The binder covered a surface of the UPF0235 protein GX298_08445, from Planctomycetota, made up of a loop near the N-terminus, neighbouring strands and the edge of a helix. The starting design was a 122-residue nanobody (VHH), numbered here sequentially along its chain. All structures and binding outcomes below were computed, and none was measured.

Target sequence: MSKRADKTADTSEVSPVPFARFTVKVVPGSSRTQCCGVHDGMMRIRLAAPPEKGKANKALIAYLAGLLSVKKNAVRILSGQAAPIKQIVVEGLDDATVTACLDRATS

Starting nanobody: QVQLQESGGGLVQAGGSLRLSCAASGTTVDDSVTGWYRQAPGKERELVAGIYVSGSTNYADSVKGRFTISRDNAKNTVYLQMNSLKPEDTAVYYCAVMPPGADPSSRENFYWGQGTQVTVSS

Computed backbone of the complex, before any changes:
């Protein structure tokens, strides 16, 4: 028994372990990292990091982990590593909690 | 190719203990979300315990304080220590793994083992 034959039927009835998932749009070249508000369902984040993709992504993960009070390895870029629009997943939180935290960081 | 092999199930009297093992290949458990699920006859498969990449854990209310999920990254294996077993814990127990890069909210990305039967007699 392995990946595909049983998994379609079984997975339709199974709850995943809790995660939050949300989208950000990164604006690079900022002097200070900050949440800038939601636009088109995405939190816009000005990111104070060098333009190198690896350094910017690291800074984003660290910033979000700090805001959400989770370990850095609980935050992952699911997609968009090389793009300004990125999908983020966070272990152990729900979407409402993340939304509330990000909104507070904006205002 | 991800493969998961559960072991450690069996028949045990109420109040007893078992340790389930899930040996993984084709993925690494330390950067994967892993969990134990169970399914009793005529019931839906339910989450019993999960362990996140960060090492944080999540337990069903019915097993909190009795079951412990853990992993041994060197052996690429996930464990479920089950103490104070009850007849209600009788089920087939399945290991599940979501490899890195997968969307954890999508059930299609989970890999499942064959299951191991746990039977708790009164």

On the target, V14, P16, V17, P18 and F19 formed a nonpolar stretch, with the charged R21, R76 and E91 nearby. The binder's framework lay along the loop, CDR2 reached toward target E91, and CDR3 extended across the strands. Each variant was made from, and compared with, the best design up to that point, called the working design.

## Variant 1: D103S

Binder D103, in CDR3, formed a salt bridge with target R21 and rested against L78. The predicted verdict on D103S was a loss, and the mutation was dropped. The variant could not be placed reliably on the target. Serine is shorter and uncharged, so it probably could not replace the interactions of aspartate.

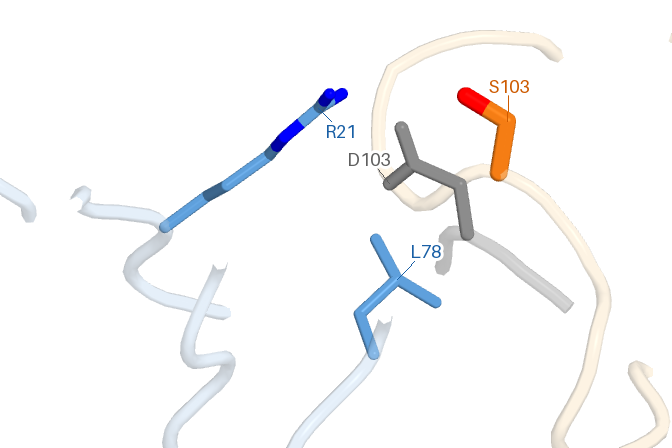
D103S laid onto the earlier design's pose near target R21 and L78, with the old side chain gray, the new one orange and target residues blue. In every panel, a dashed line is a polar contact in that particular model; some don't hold up in repeat predictions, and the text doesn't count them.

## Variant 2: M98G and A102Y

In CDR3, binder M98 had no consistent target contact, while A102 hydrogen-bonded through its backbone to target R76. This variant was predicted to bind far worse and was discarded. No dependable pose emerged. Glycine may have loosened the loop, or tyrosine may have crowded the interface, but the effects could not be separated.

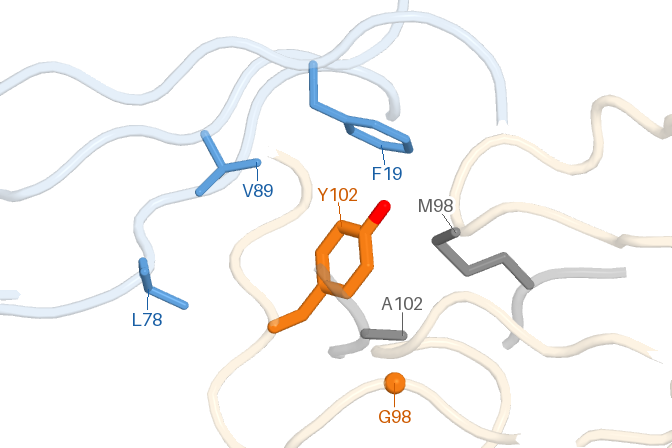
M98G and A102Y, with target F19, L78 and V89.

## Variant 3: V53N and S105W

Binder V53, in CDR2, made a backbone hydrogen bond to target E91, and S105, in CDR3, only grazed R21. For this variant the predicted affinity improved, and it became the working design.

N53 kept the bond to E91 and added one to the backbone of target N73. W105 spread over target F19, A20, R21 and V89, and the backbone of binder G101 bonded to R76. The D103 salt bridge was lost, as were the contacts of binder P104 with V89 and of R107 with the nonpolar surface of V14. Both a polar amide beside exposed backbone and a broad ring over the strands were plausible benefits, though neither mutation was tested alone.

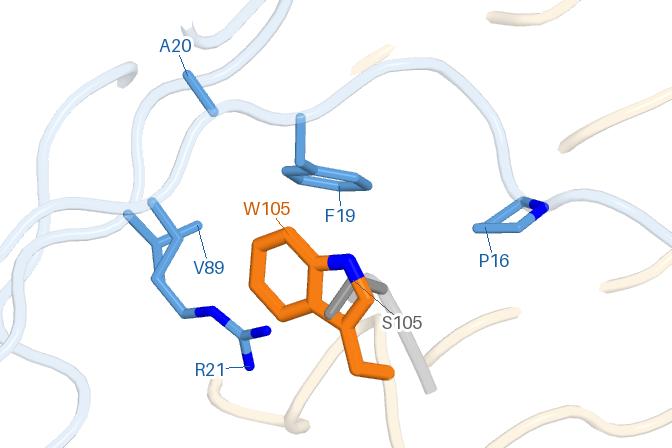
S105W, with target P16, F19, A20, R21 and V89.

## Variant 4: P104L

Binder P104, in CDR3, sat against target F19. With P104L, the binder was predicted to grip the target far worse, so proline stayed. The variant had no trustworthy pose. Leucine is also nonpolar, which suggested that the compact shape of proline, or its restraint on the backbone, mattered.

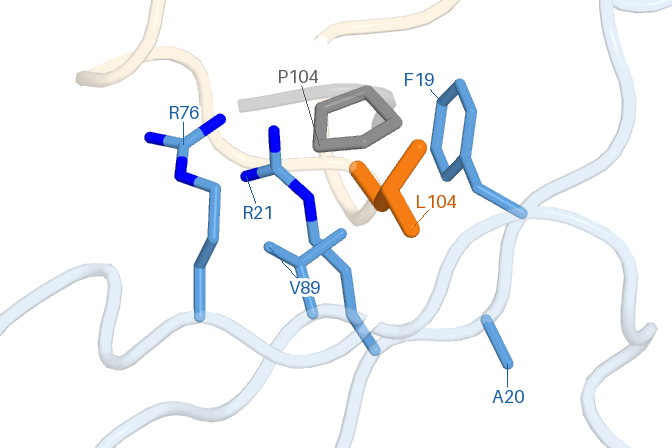
P104L, with target F19, A20, R21, R76 and V89.

## Variant 5: N58Y

Binder N58, in CDR2, lay against target P18. The computed verdict on N58Y was a gain, and the mutation joined the working design. Y58 touched the same residue. Aromatic rings stack well on proline, so tyrosine probably made better use of an existing contact.

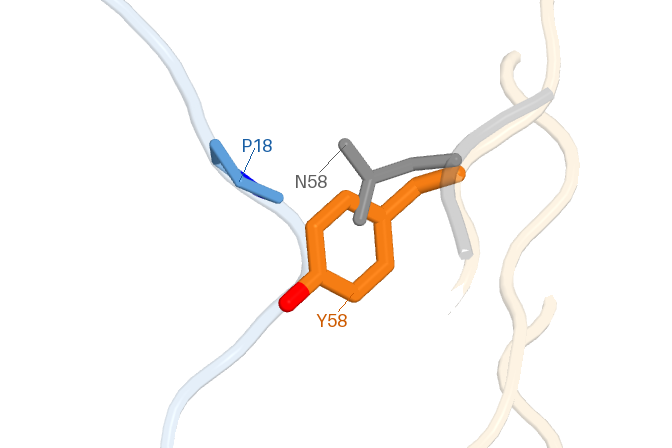
N58Y beside target P18.

## Variant 6: D103P

In the working design, binder D103 still contacted target L78. The D103P variant was predicted to bind far worse and was rejected. P103 scarcely reached L78, which W105 now touched. Hydrogen bonds from binder N53, S54 and G101 to target N73, K71 and R76, respectively, disappeared. Together with D103S, this suggested that aspartate helped position CDR3 even without its salt bridge, and proline may also have distorted the backbone.

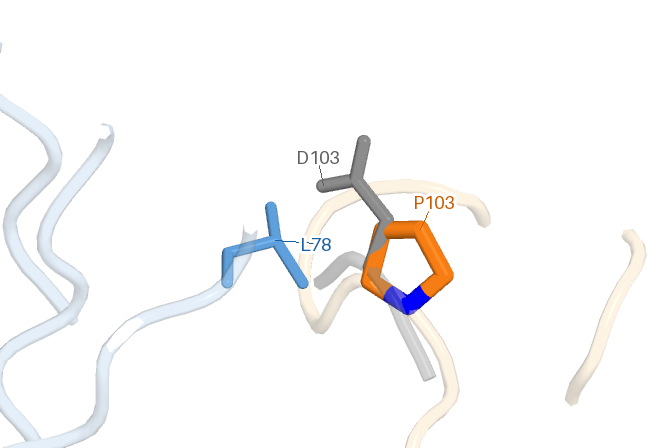
D103P near target L78, with the old binder laid onto the new pose.

## Variant 7: P104T

This mutation put a small polar residue in place of binder P104, which contacted target F19. Predicted affinity declined sharply, and proline was retained. The pose shifted, leaving T104 without a stable contact and W105 against target E91. Binder V33 and Y52 came off F19, and N53 lost its bond to N73. As with leucine, removing proline probably disturbed the loop shape that set the binder against F19.

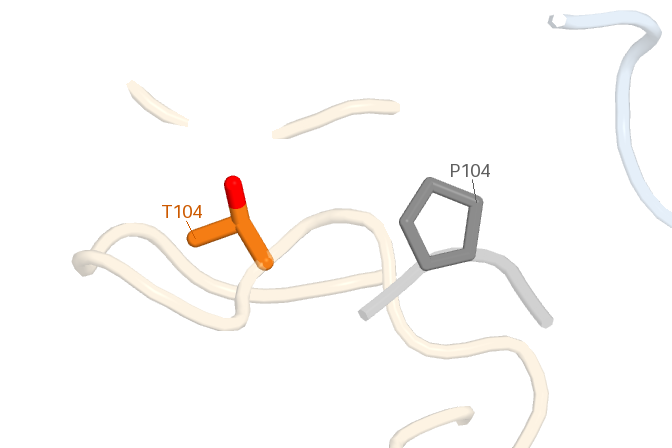
P104T, with the old binder laid onto the new pose and no target residue close enough to be drawn.

## Variant 8: V33M

Binder V33, in CDR1, nestled against target V17 and F19. With V33M, the modelled grip was far weaker, and the mutation was dropped. M33 reached the same residues, but the pose moved. Binder Y37 lost its hydrogen bond to the backbone of target S15, and F110 slid from P16 to V17. The D103 salt bridge returned and R107 met T11, evidently without compensating. The longer side chain was probably too large for this space.

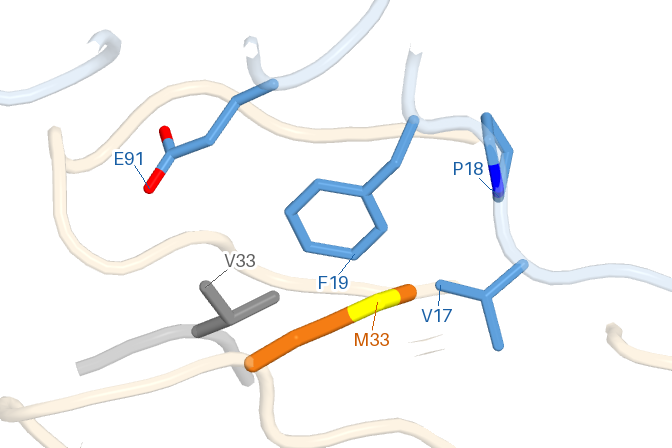
V33M, with target V17, P18, F19 and E91.

## Variant 9: V33Y and W105L

Binder V33 contacted target V17 and F19, while W105 covered F19, R21 and V89. The predicted verdict on the pair was a large loss, and neither was kept.

Y33 retained the contacts of valine, but L105 touched only R21. Binder N53 and S54 lost their bonds to target N73 and K71, and M98 lost a contact it had acquired with F19. Gains included the D103 salt bridge and contacts of binder P104 with V89 and Y111 with A5. Crowding at position 33 and reduced coverage at 105 were both plausible causes.

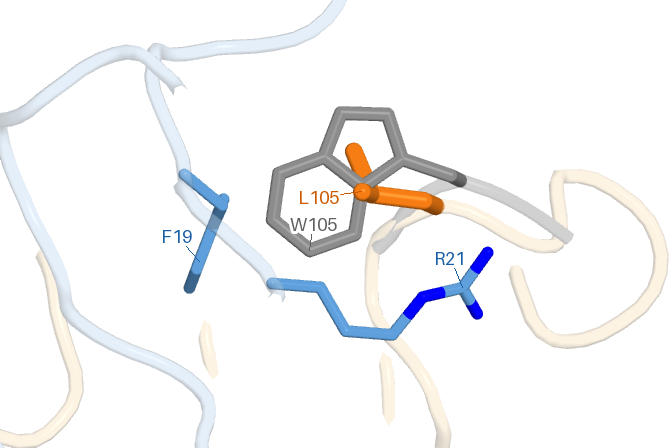
W105L near target F19 and R21, with the old binder laid onto the new pose.

## Variant 10: S54G

Binder S54, in CDR2, touched target A74, bonded through its backbone to K71 and E91, and made a further hydrogen bond to E91. The S54G variant was predicted to bind worse, so serine stayed. G54 only brushed N73 and E91, and the neighbouring N53 lost its bonds to both. Removing the hydroxyl and freeing the backbone probably unsettled this polar network.

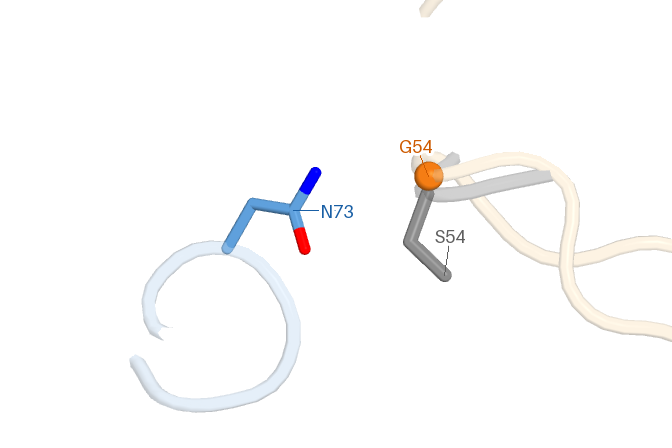
S54G near target N73, with the old binder laid onto the new pose.

## Variant 11: A102V

Binder A102 engaged target R76 through its backbone. For A102V, the predicted affinity held about steady, and the working design was unchanged. V102 made the same hydrogen bond, which presumably depended little on the side chain.

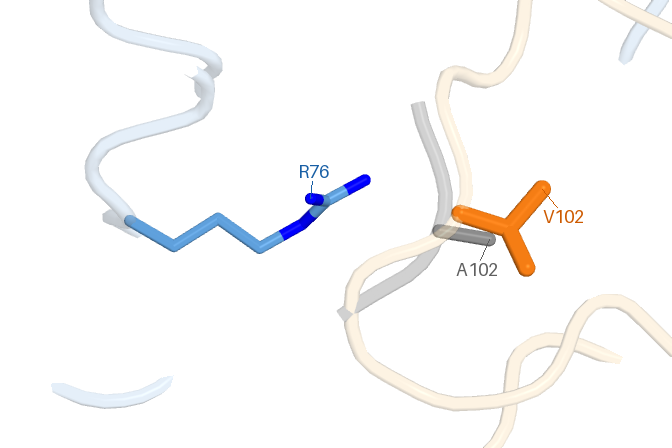
A102V near target R76, with the old binder laid onto the new pose.

## Variant 12: A102K

This mutation placed a positive charge at binder A102, whose backbone bonded to target R76. With A102K, the expected grip was about the same, and alanine was kept. The bond persisted, although binder M98 lost contact with target F19. Tolerance of both valine and lysine suggested that M98G contributed to the loss in variant 2, but an effect of the bulkier tyrosine could not be excluded.

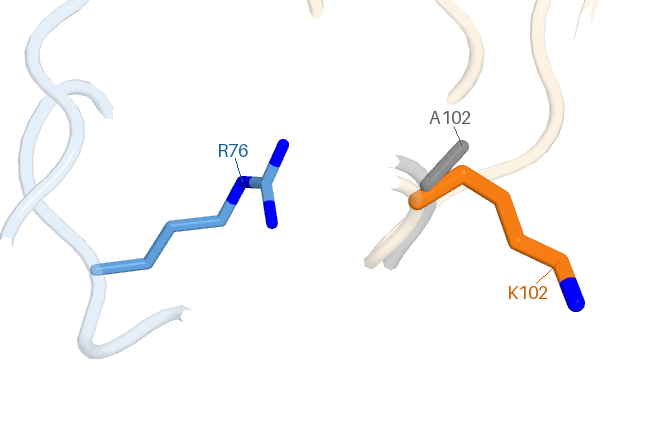
A102K near target R76, with the old binder laid onto the new pose.

## Variant 13: Y58W

Binder Y58 rested on target P18. The computed verdict on Y58W was neutral, and tyrosine remained. W58 also lay on P18, suggesting that either aromatic side chain covered the proline adequately.

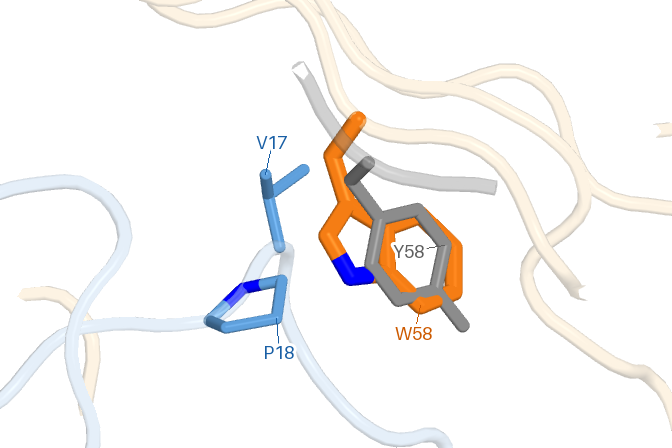
Y58W, with target V17 and P18.

## Variant 14: Y52F

Binder Y52, in CDR2, contacted target V17, P18, F19, E91 and G92 and hydrogen-bonded to the backbone of P18. The Y52F variant was predicted to bind far worse and was discarded.

F52 kept most of these contacts but lost V17 and the hydrogen bond. Binder Y37 and R45 came away from target V14, and S54 lost its bond to K71, although the D103 salt bridge re-formed. Because the mutation removed only a hydroxyl, that group probably anchored the binder to the target loop.

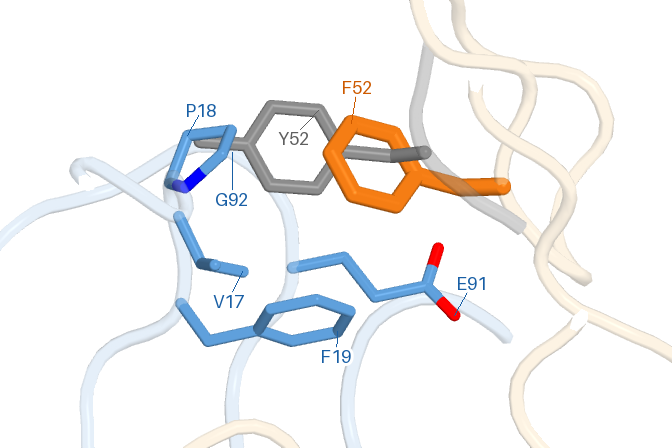
Y52F, with target V17, P18, F19, E91 and G92.

## Variant 15: R107I

Binder R107, in CDR3, lay against target E13 and hydrogen-bonded to the backbone of V14. For R107I, the predicted affinity improved, and the variant became the working design.

I107 settled against target T11, V14 and P16. Binder E44 gained contact with E13, P104 with V89, and W105 with P16. In exchange, binder Y37 lost its bond to S15, F110 left P16, and W112 left V14. A compact nonpolar side chain probably suited this part of the loop better than a long, charged one.

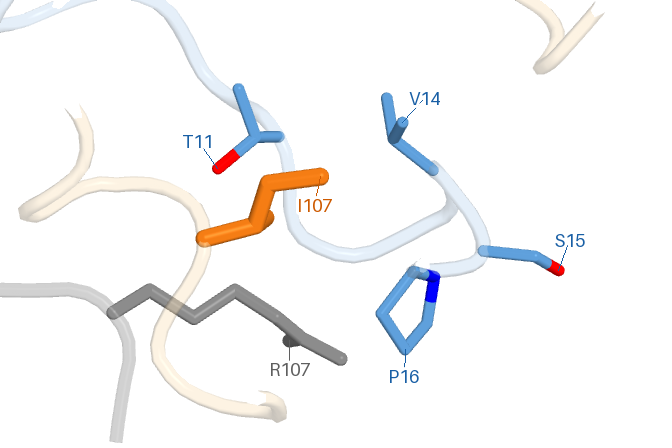
R107I near target T11, V14, S15 and P16, with the old binder laid onto the new pose.

## Variant 16: Y58M and I107W

Binder Y58 contacted target P18, and I107 contacted T11, V14 and P16. With both mutations, the predicted grip was far weaker, and neither was carried forward.

M58 touched V17 and P18, whereas W107 only skimmed K7 and T11. The contacts that binder E44, P104 and W105 had gained with R107I vanished, while those of Y37 with S15 and W112 with V14 returned. Tryptophan may have been too bulky for the site isoleucine had filled, but losing the ring at position 58 could also have contributed.

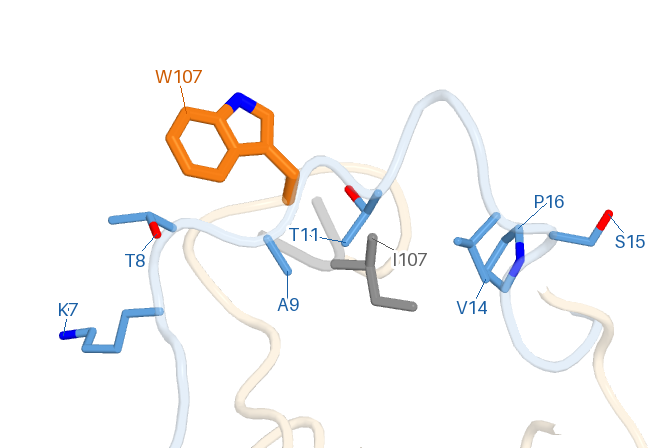
I107W, with target K7, T11, V14, S15 and P16.

## The resulting design

The best design overall was variant 15, carrying V53N, N58Y, S105W and R107I. It was predicted to bind far better than the starting nanobody, and its interface was modelled with confidence.

Final nanobody: QVQLQESGGGLVQAGGSLRLSCAASGTTVDDSVTGWYRQAPGKERELVAGIYNSGSTYYADSVKGRFTISRDNAKNTVYLQMNSLKPEDTAVYYCAVMPPGADPWSIENFYWGQGTQVTVSS

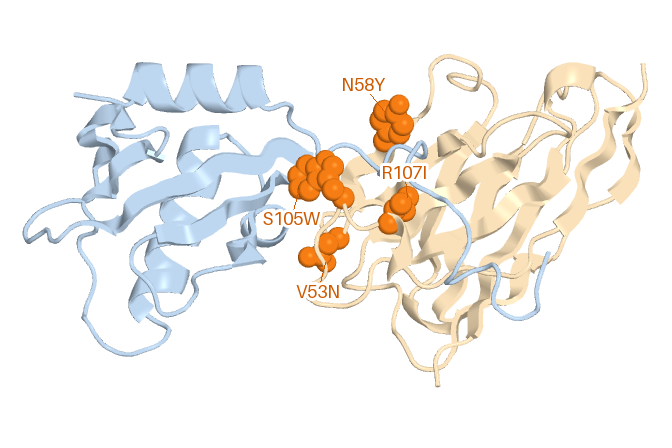
The final complex, with the target pale blue, the binder pale orange and side chains that differ from the start shown as orange spheres.

## What the predictions favored

The predictions favored close-fitting nonpolar side chains along the target stretch from V14 to F19: a small valine at binder position 33, an aromatic ring at 58 against P18, proline at 104 against F19, and isoleucine at 107 against V14 and P16. Tryptophan at 105 covered the adjoining strands, although its benefit was never isolated from that of N53.

The favored polar anchors were the hydroxyl of binder Y52 at the target backbone, N53 and S54 near target K71, N73 and E91, and D103 beside R21 and L78. The D103 salt bridge was present in the final model, but it also appeared in much poorer variants and was no guide by itself. Binder position 102 bonded through its backbone and tolerated alanine, valine or lysine.

The predictions argued against enlarging binder V33, replacing D103 or P104, and removing the hydroxyl-bearing side chains at 52 or 54. Glycine at 98 and tryptophan at 107 also warranted caution, although each was tested only alongside another mutation.